# Interface mutations in a minibinder designed against ribosome-binding factor A

Target, ribosome-binding factor A from a Gammaproteobacteria bacterium: MLTNKYSFKRSDRIADLIFREISNLVQTQVKDPRLENTVITKVEMSDNMKIAKIFYRNLITSSDQADLEKGFKKASGFLRSSLARNLSLKRVPSLIFIYDELNIYD

Starting binder, 67 residues: DEIERELRRLEIIINNIINVMIKVARELAASGGDSAEAKEYIKQLKYLRKILIKVMKKYLKVLEKLQ

Backbone model:
């Protein structure tokens, strides 16, 4: 029975890989000034692993939430393609970007 | 496991905050230190320090769960 918890953790493991890669890509490769100084706070996978929910927060309030949403929407194709290339995933999930109200501090 | 993944997540967030603080500190140094622009950079650094402390406190609390 040790494998039941670990079999449910496959989505958590992929979420961790995506989190690390997306965090690096946003920090180093995305050039959109609307996304400057944005941190990825967590990644959650859907149960069927077709969708990755990417939570983000701006660290400096230079862009409003609508601009951040537009910036991530524009960057989404680049980020998804980069994930496919860099992580060698069999299926790359669709990315949904969600503004994090900084609940990670709670 | 779950605790170790949470620690890695918080470490990445901490590093990203620090990288932004370094960038702002470089802008402050370039500004000459005594302008309205410099005051804004100092305000940003103080805010980033507050966020960093909160995330570091969370990291330490999660680390204690490895007991």
């Amino acid at each position: 029975m040790l494998t039941n918890k670990y079999s449910f953790k496959r989505s958590d493991r992929i979420a961790d890989l995506i989190f690390r890669e997306i965090s690096n890509l946003v920090q180093t490769q995305v050039k959109d000034p609307r996304l400057e100084n944005t941190v990825i706070t967590k990644v959650e996978m859907s149960d069927n692993m077709k969708i990755a929910k990417i939570f983000y927060r701006n660290l400096i309030t230079s862009s409003d939430q609508a601009d951040l949403e537009k910036g991530f929407k524009k960057a989404s194709g680049f980020l998804r393609s980069s994930l496919a290339r860099n992580l060698s995933l069999k299926r790359v999930p669709s990315l949904i970007f969600i503004y994090d109200e900084l609940n990670i501090y709670d | 496991d779950e605790i170790e993944r949470e620690l890695r997540r918080l470490e990445i967030i901490i590093n990203n905050i620090i990288n932004v603080m370094i960038k702002v500190a470089r802008e402050l140094a370039a500004s000459g230190g005594d302008s309205a622009e410099a005051k804004e950079y100092i305000k940003q650094l103080k805010y980033l320090r507050k966020i960093l402390i909160k995330v570091m406190k969370k990291y330490l609390k999660v680390l204690e769960k490895l007991q």

The target site comprised a helical face (D12 to Q27), a strand (V39 to V43) preceded by E36 and N37, a loop bearing L59 and I60, and the C-terminal residues N103 to D106. The binder met it with two helices. All structures were computed, and every statement about binding came from a prediction rather than a measurement. Each mutant was made from and compared with the template, the best design up to that point.

## V20->L

Binder V20, in helix 1, lay against target N37, L59 and I60. On this prediction, V20->L would leave binding about the same, and it was not kept. Leucine reached the same residues, suggesting room for a larger side chain but no reward for it.

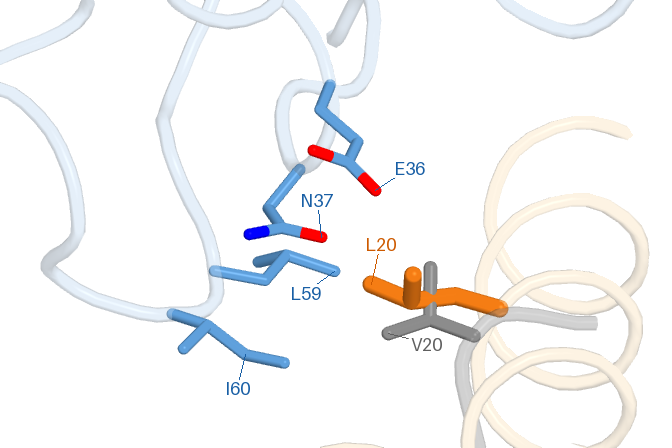
V20->L near target N37, L59 and I60, with the old side chain in gray, the new one in orange and target residues in blue. Only one of the repeated predictions is pictured each time, with dashes for its possible hydrogen bonds; the text goes by what most predictions agree on, which may be fewer bonds.

## I13->L

Binder I13, in helix 1, rested on V39 and T41 of the target strand. Introducing I13->L preserved the predicted affinity, and the template stayed unchanged. Leucine covered the same residues, so the branching of this hydrophobic side chain seemed to matter little.

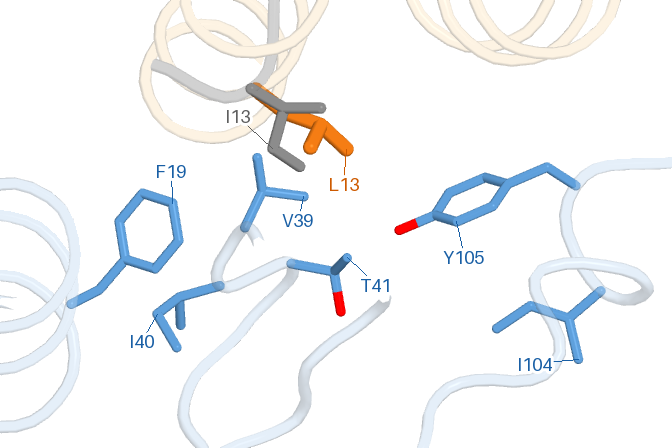
I13->L beside target V39, I40 and T41.

## K58->Y

Binder K58, in helix 2, only grazed target I104 and D106. K58->Y was a predicted improvement for binding and became the template. Tyrosine packed against target Y105, and its ring probably offered the C-terminal segment more surface than a flexible lysine had. Elsewhere, binder Y47 gained a hydrogen bond to target R57 and binder K54 a salt bridge to target D106, while binder R8 lost its salt bridge to target D16.

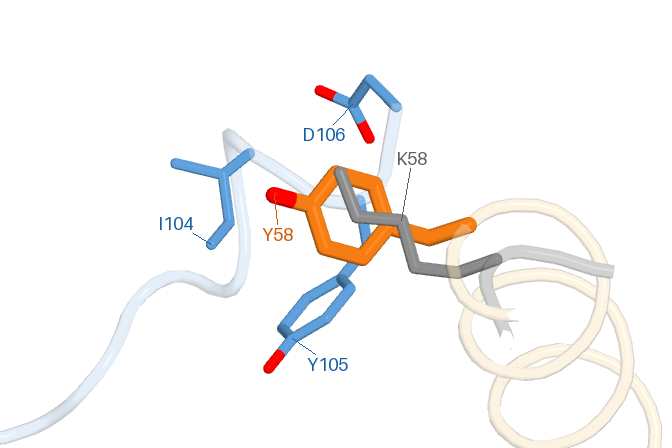
K58->Y beside target I104, Y105 and D106.

## I13->D

In the template, binder I13 contacted target T41. I13->D seemed to hurt predicted binding severely and was discarded. The complex could not be modelled with confidence. A carboxylate pressed against the strand would shed water without an obvious charged partner, which could explain why aspartate failed where leucine was tolerated.

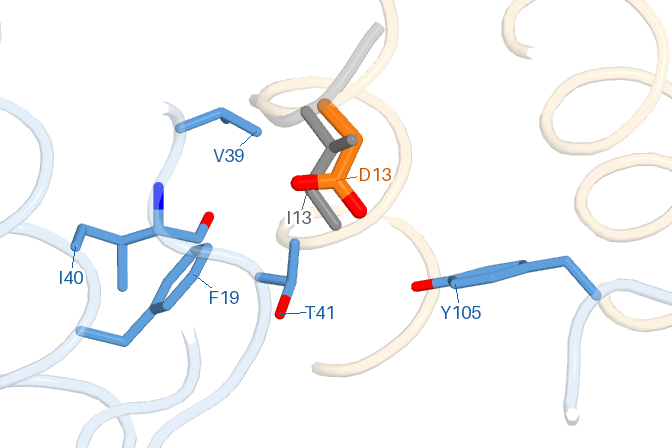
I13->D laid onto the template's pose, near target F19, V39 and T41.

## N16->Q + K23->R

In binder helix 1, N16 touched target V39, while K23 formed a salt bridge with target E36 and a hydrogen bond with N37. One would expect this double mutant to bind much more tightly than the template, which it replaced.

Q16 lay against target S23, Q27, V39 and I40. It hydrogen-bonded to the backbone of I40, and a backbone hydrogen bond also linked it to Q27. R23 kept the lysine's interactions and added packing on E36. The pose shifted: binder R5 gained salt bridges to target D12 and D16, while binder R9 and L10 lost contact with target Y105. Glutamine's extra length plausibly let it span the target's helix and strand, but neither mutation was tested alone, so the gain belonged to the pair.

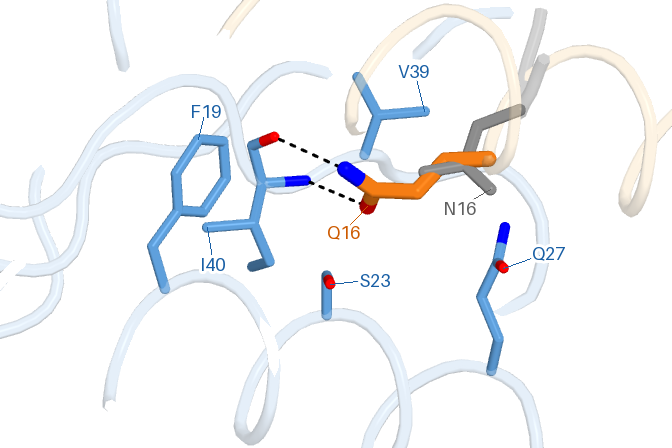
N16->Q among target S23, Q27, V39 and I40.

## K54->R

Binder K54, in helix 2, leaned on target Y105. With K54->R, the modelled binder held the target more firmly, and the mutation was carried forward. Arginine hydrogen-bonded to the backbone of target I104 and D106 and packed on I104, which binder Y58 now also touched. The guanidinium group can donate hydrogen bonds in several directions and probably suited this exposed backbone better than lysine's amine.

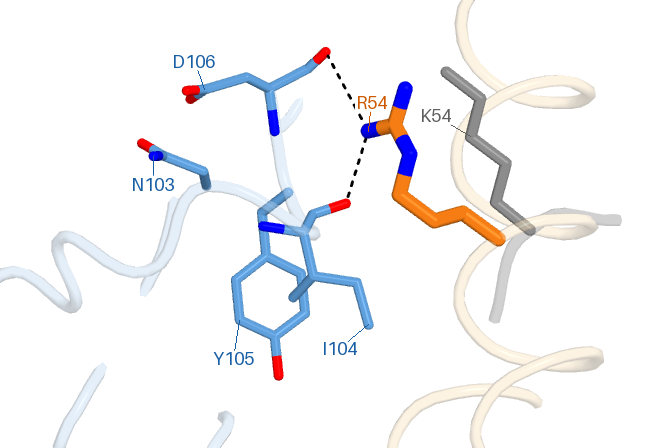
K54->R beside target I104, Y105 and D106.

## I12->V

Binder I12, in helix 1, sat against target F19 and R20. I12->V was predicted to make essentially no difference to binding and was not adopted. Valine retained F19 but lost R20, suggesting that the latter contact contributed little.

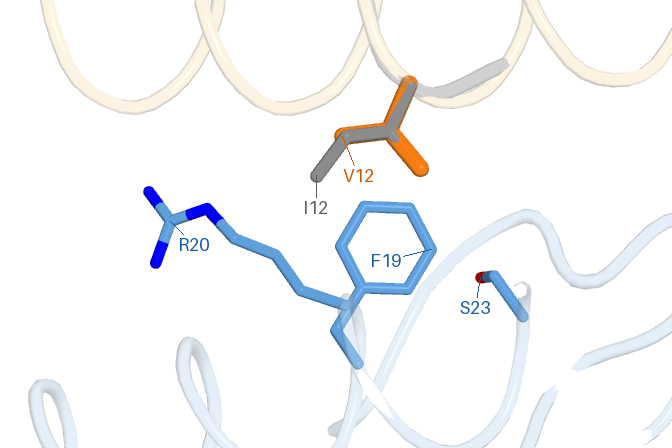
I12->V facing target F19, R20 and S23.

## Q44->L

Binder Q44, in helix 2, contacted target I60. Introducing Q44->L lowered the predicted affinity, so glutamine stayed. Leucine still touched I60, although binder Y47 lost its hydrogen bond to the backbone of target D106. The contacts gave no clear explanation, but a hydrophobic neighbor evidently did not guarantee a gain from a hydrophobic replacement.

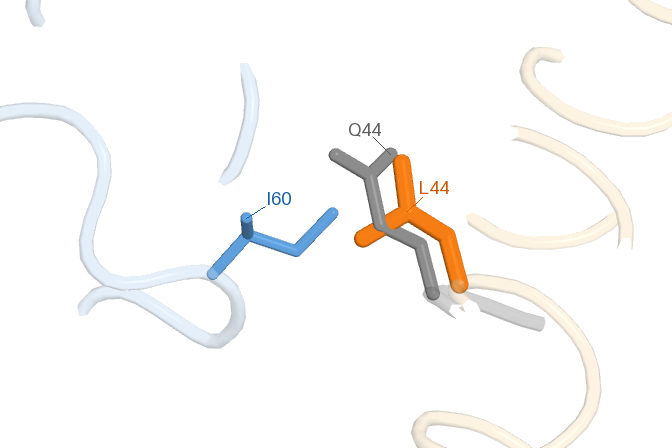
Q44->L next to target I60.

## L48->I + I51->L

In binder helix 2, L48 packed against target L59 and I60, and I51 against target L59, Y105 and D106. The pair was a setback for predicted binding and was rejected. Both new side chains touched only L59, and binder R54 lost its hydrogen bond to the backbone of target I104. As both swaps preserved size and hydrophobicity, shape was the likely cause, though neither could be blamed individually.

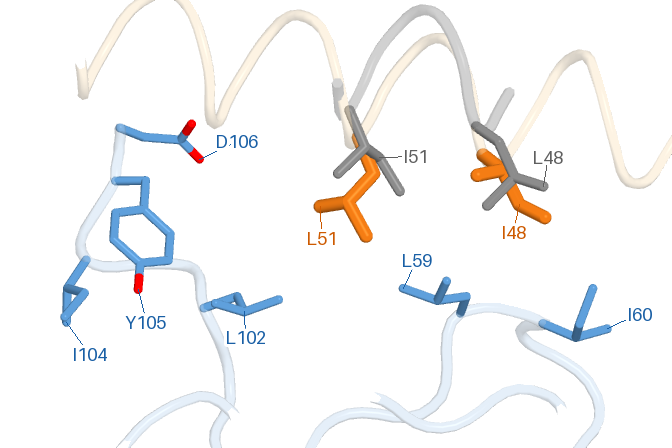
L48->I + I51->L near target L59, I60, Y105 and D106.

## D34->G + Q44->L

Binder D34 lay in a loop with no persistent target contact, and Q44 touched target I60. Together, the mutations appeared to damage predicted binding heavily, and neither was kept. G34 likewise stayed clear of the target, and L44 still met I60. Since Q44->L alone had cost less, D34->G apparently added to the loss. The contacts did not show how, although glycine may have loosened the loop between the helices.

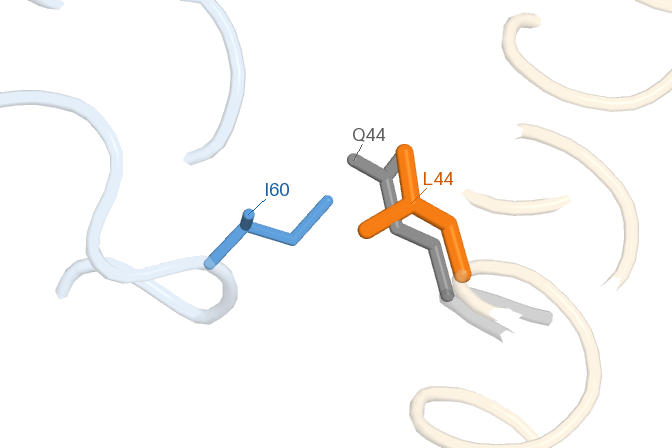
Q44->L in the double mutant, with target I60.

## I13->V

Binder I13 still rested on target T41. The I13->V mutant would be expected to bind about as tightly as the template, which was retained. Valine touched target T41 and Y105. Taken with the leucine and aspartate mutants, this suggested that the position needed an aliphatic side chain, with some latitude in size.

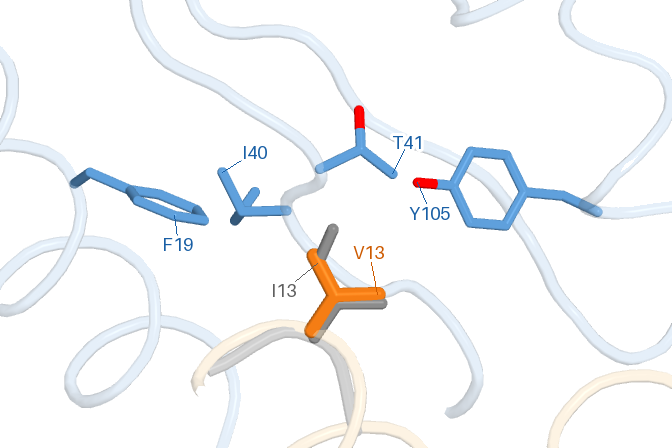
I13->V near target T41 and Y105.

## E27->K

Binder E27, in helix 1, lay close to the like charge of target E36. With E27->K, the binder was predicted to hold the target about as firmly as before, and the mutation was set aside. Lysine turned the repulsive pairing into a salt bridge. Water may have screened both interactions, and binder R23 already supplied E36 with a partner.

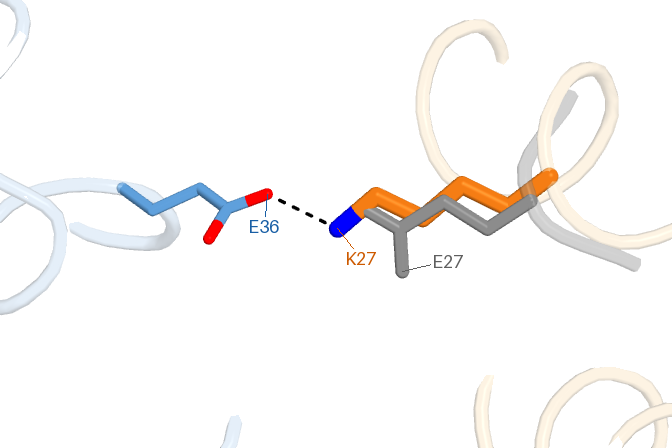
E27->K opposite target E36.

## M56->I

Binder M56, in helix 2, had no lasting contact with the target. By prediction, M56->I would leave binding much as it was, and the template stood. Isoleucine also lay outside the interface, which probably accounted for the result.

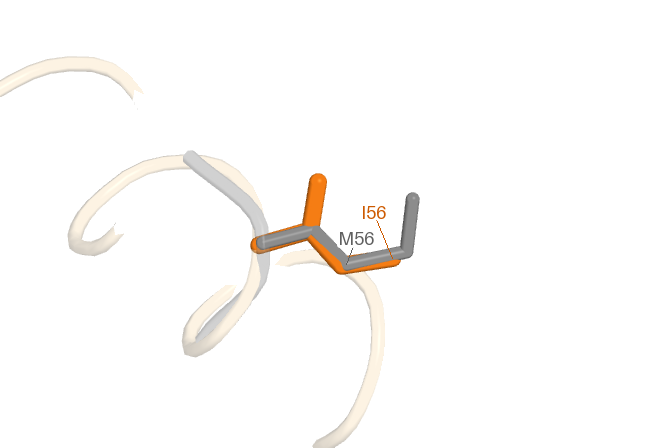
M56->I, with no target residue close enough to be drawn.

## L48->T

Binder L48 covered target L59 and I60. Introducing L48->T reduced the computed affinity, and leucine was retained. Threonine scarcely reached L59 and lost I60. Binder Y47 moved from target D106 toward this loop, and binder R54 lost its hydrogen bond to the backbone of target I104. A short, polar side chain probably left the hydrophobic loop poorly covered, echoing the loss of I60 contact with isoleucine at this position.

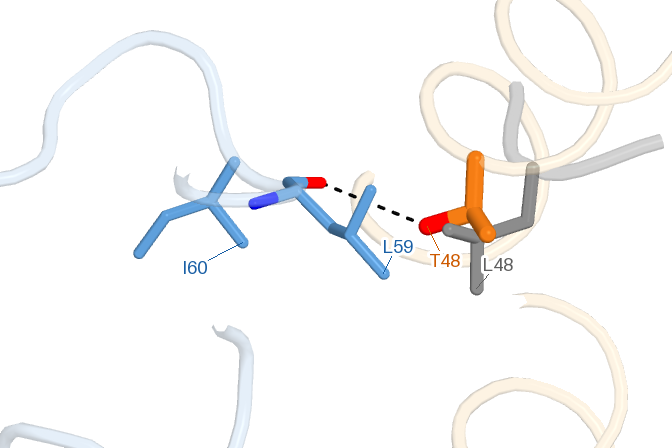
L48->T facing target L59 and I60.

## I12->V + M56->I

Binder I12 touched target F19 and R20, whereas M56 lay outside the interface. The combination was a neutral change for predicted binding and was not carried forward. V12 reached both F19 and R20 in this model, and I56 made no stable contact. Mutations that were tolerated separately thus remained so together.

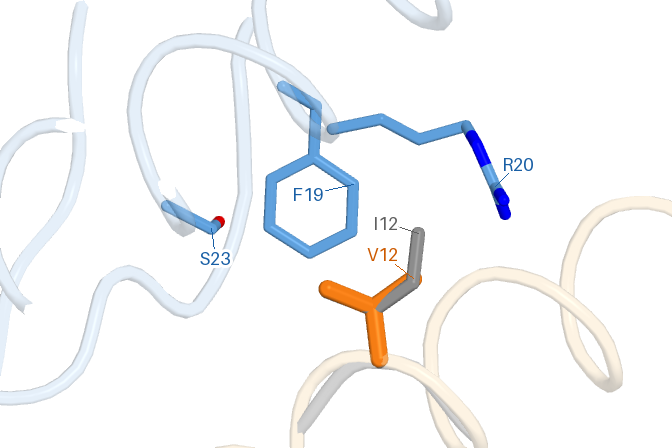
I12->V in the double mutant, beside target F19 and R20.

## E64->K

Binder E64, near the end of helix 2, did not consistently touch the target. E64->K seemed not to matter for predicted binding and was left out. Lysine found no partner either, so the charge reversal was probably too remote to have an effect.

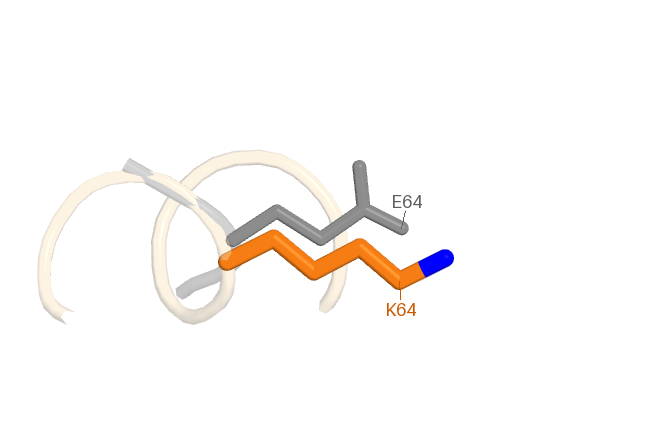
E64->K, with no target residue within drawing range.

## Y47->D

Binder Y47, in helix 2, packed on target D106 and hydrogen-bonded to its backbone. One would expect the Y47->D mutant to bind roughly as tightly as the template, and it did not replace it. Aspartate made no sustained target contact. The tyrosine's interactions therefore looked dispensable, and their loss in other mutants was unlikely to explain a weaker prediction by itself.

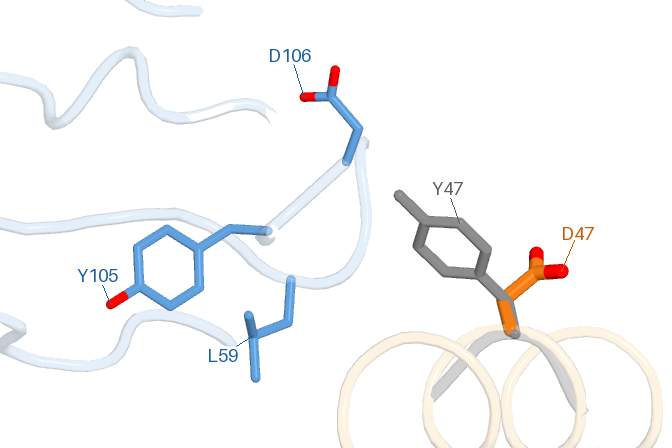
Y47->D near target L59, Y105 and D106.

## R9->D + Y47->F

Binder R9, in helix 1, lay against target F19 and K42 and hydrogen-bonded to the backbone of T41, while binder Y47 engaged target D106. With both mutations, the binder was predicted to hold the target far less firmly, and they were discarded. No reliable binding arrangement emerged. R9->D was the likelier cause, because position 47 had tolerated aspartate, whereas aspartate at position 9 would lack arginine's reach and hydrogen-bond donors. Neither mutation was tested alone, however.

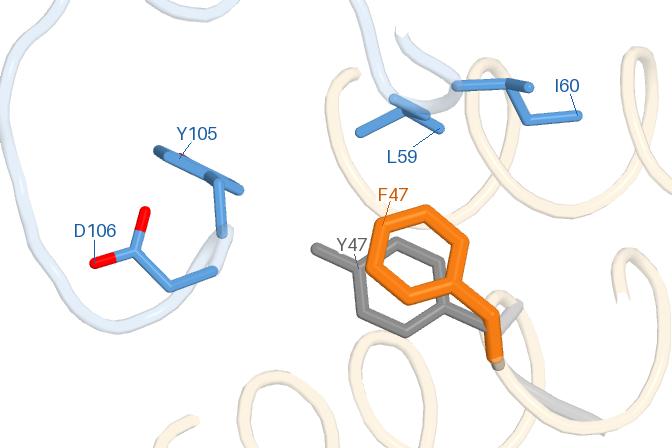
Y47->F from the double mutant, laid onto the template's pose near target L59, Y105 and D106.

## I51->F

Binder I51 sat among target L59, Y105 and D106. On this prediction, I51->F would weaken binding, so isoleucine stayed. Phenylalanine kept L59 and Y105, but both it and binder Y47 lost contact with D106. The ring may have fitted poorly between the target's loop and C-terminus. The earlier mutant containing L51 had also lost D106, consistent with a preference for isoleucine's shape.

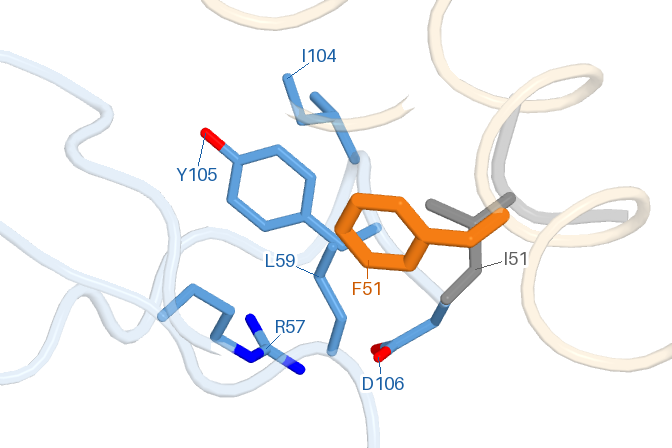
I51->F among target L59, Y105 and D106.

## Final design and what the target favored

The best design carried K58->Y + N16->Q + K23->R + K54->R. Its interface was modelled with confidence, and its predicted binding was far stronger than that of the starting binder.

Final binder: DEIERELRRLEIIINQIINVMIRVARELAASGGDSAEAKEYIKQLKYLRKILIRVMKYYLKVLEKLQ

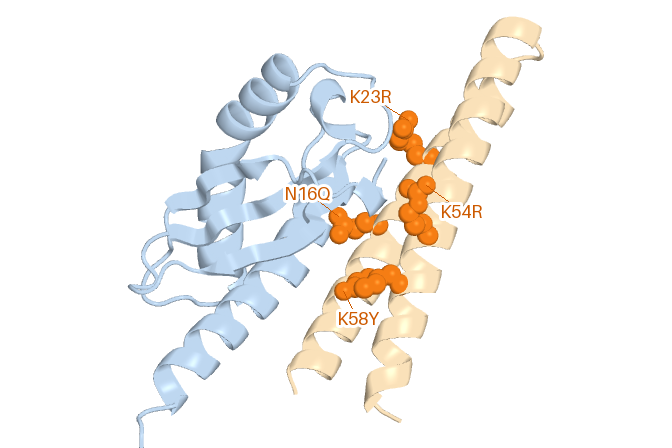
The final complex, with the target in pale blue, the binder in pale orange and side chains that differ from the start as orange spheres.

On binder helix 1, the predictions favored Q16 reaching between the target's helix and strand, together with R23 against target E36 and N37. Position 13 needed an aliphatic residue over target T41, and isoleucine, leucine or valine served. Position 12 accepted isoleucine or valine against target F19. Binder R9 appeared worth preserving for its hydrogen bond to the strand. Binder R5 paired with target D12 and D16, though its contribution was untested.

On helix 2, the predictions favored R54 for bonding to the target's C-terminal backbone and Y58 for packing on that segment. They also favored keeping Q44 and L48 against the target's L59 and I60 loop, and I51 between that loop and Y105.

The predictions argued against aspartate at binder position 13 and probably 9, leucine at 44, threonine at 48, phenylalanine at 51 and, at least alongside L44, glycine at 34. The mutations tried at positions 20, 27, 56 and 64, and Y47->D, changed little, even when a salt bridge was gained or a hydrogen bond lost.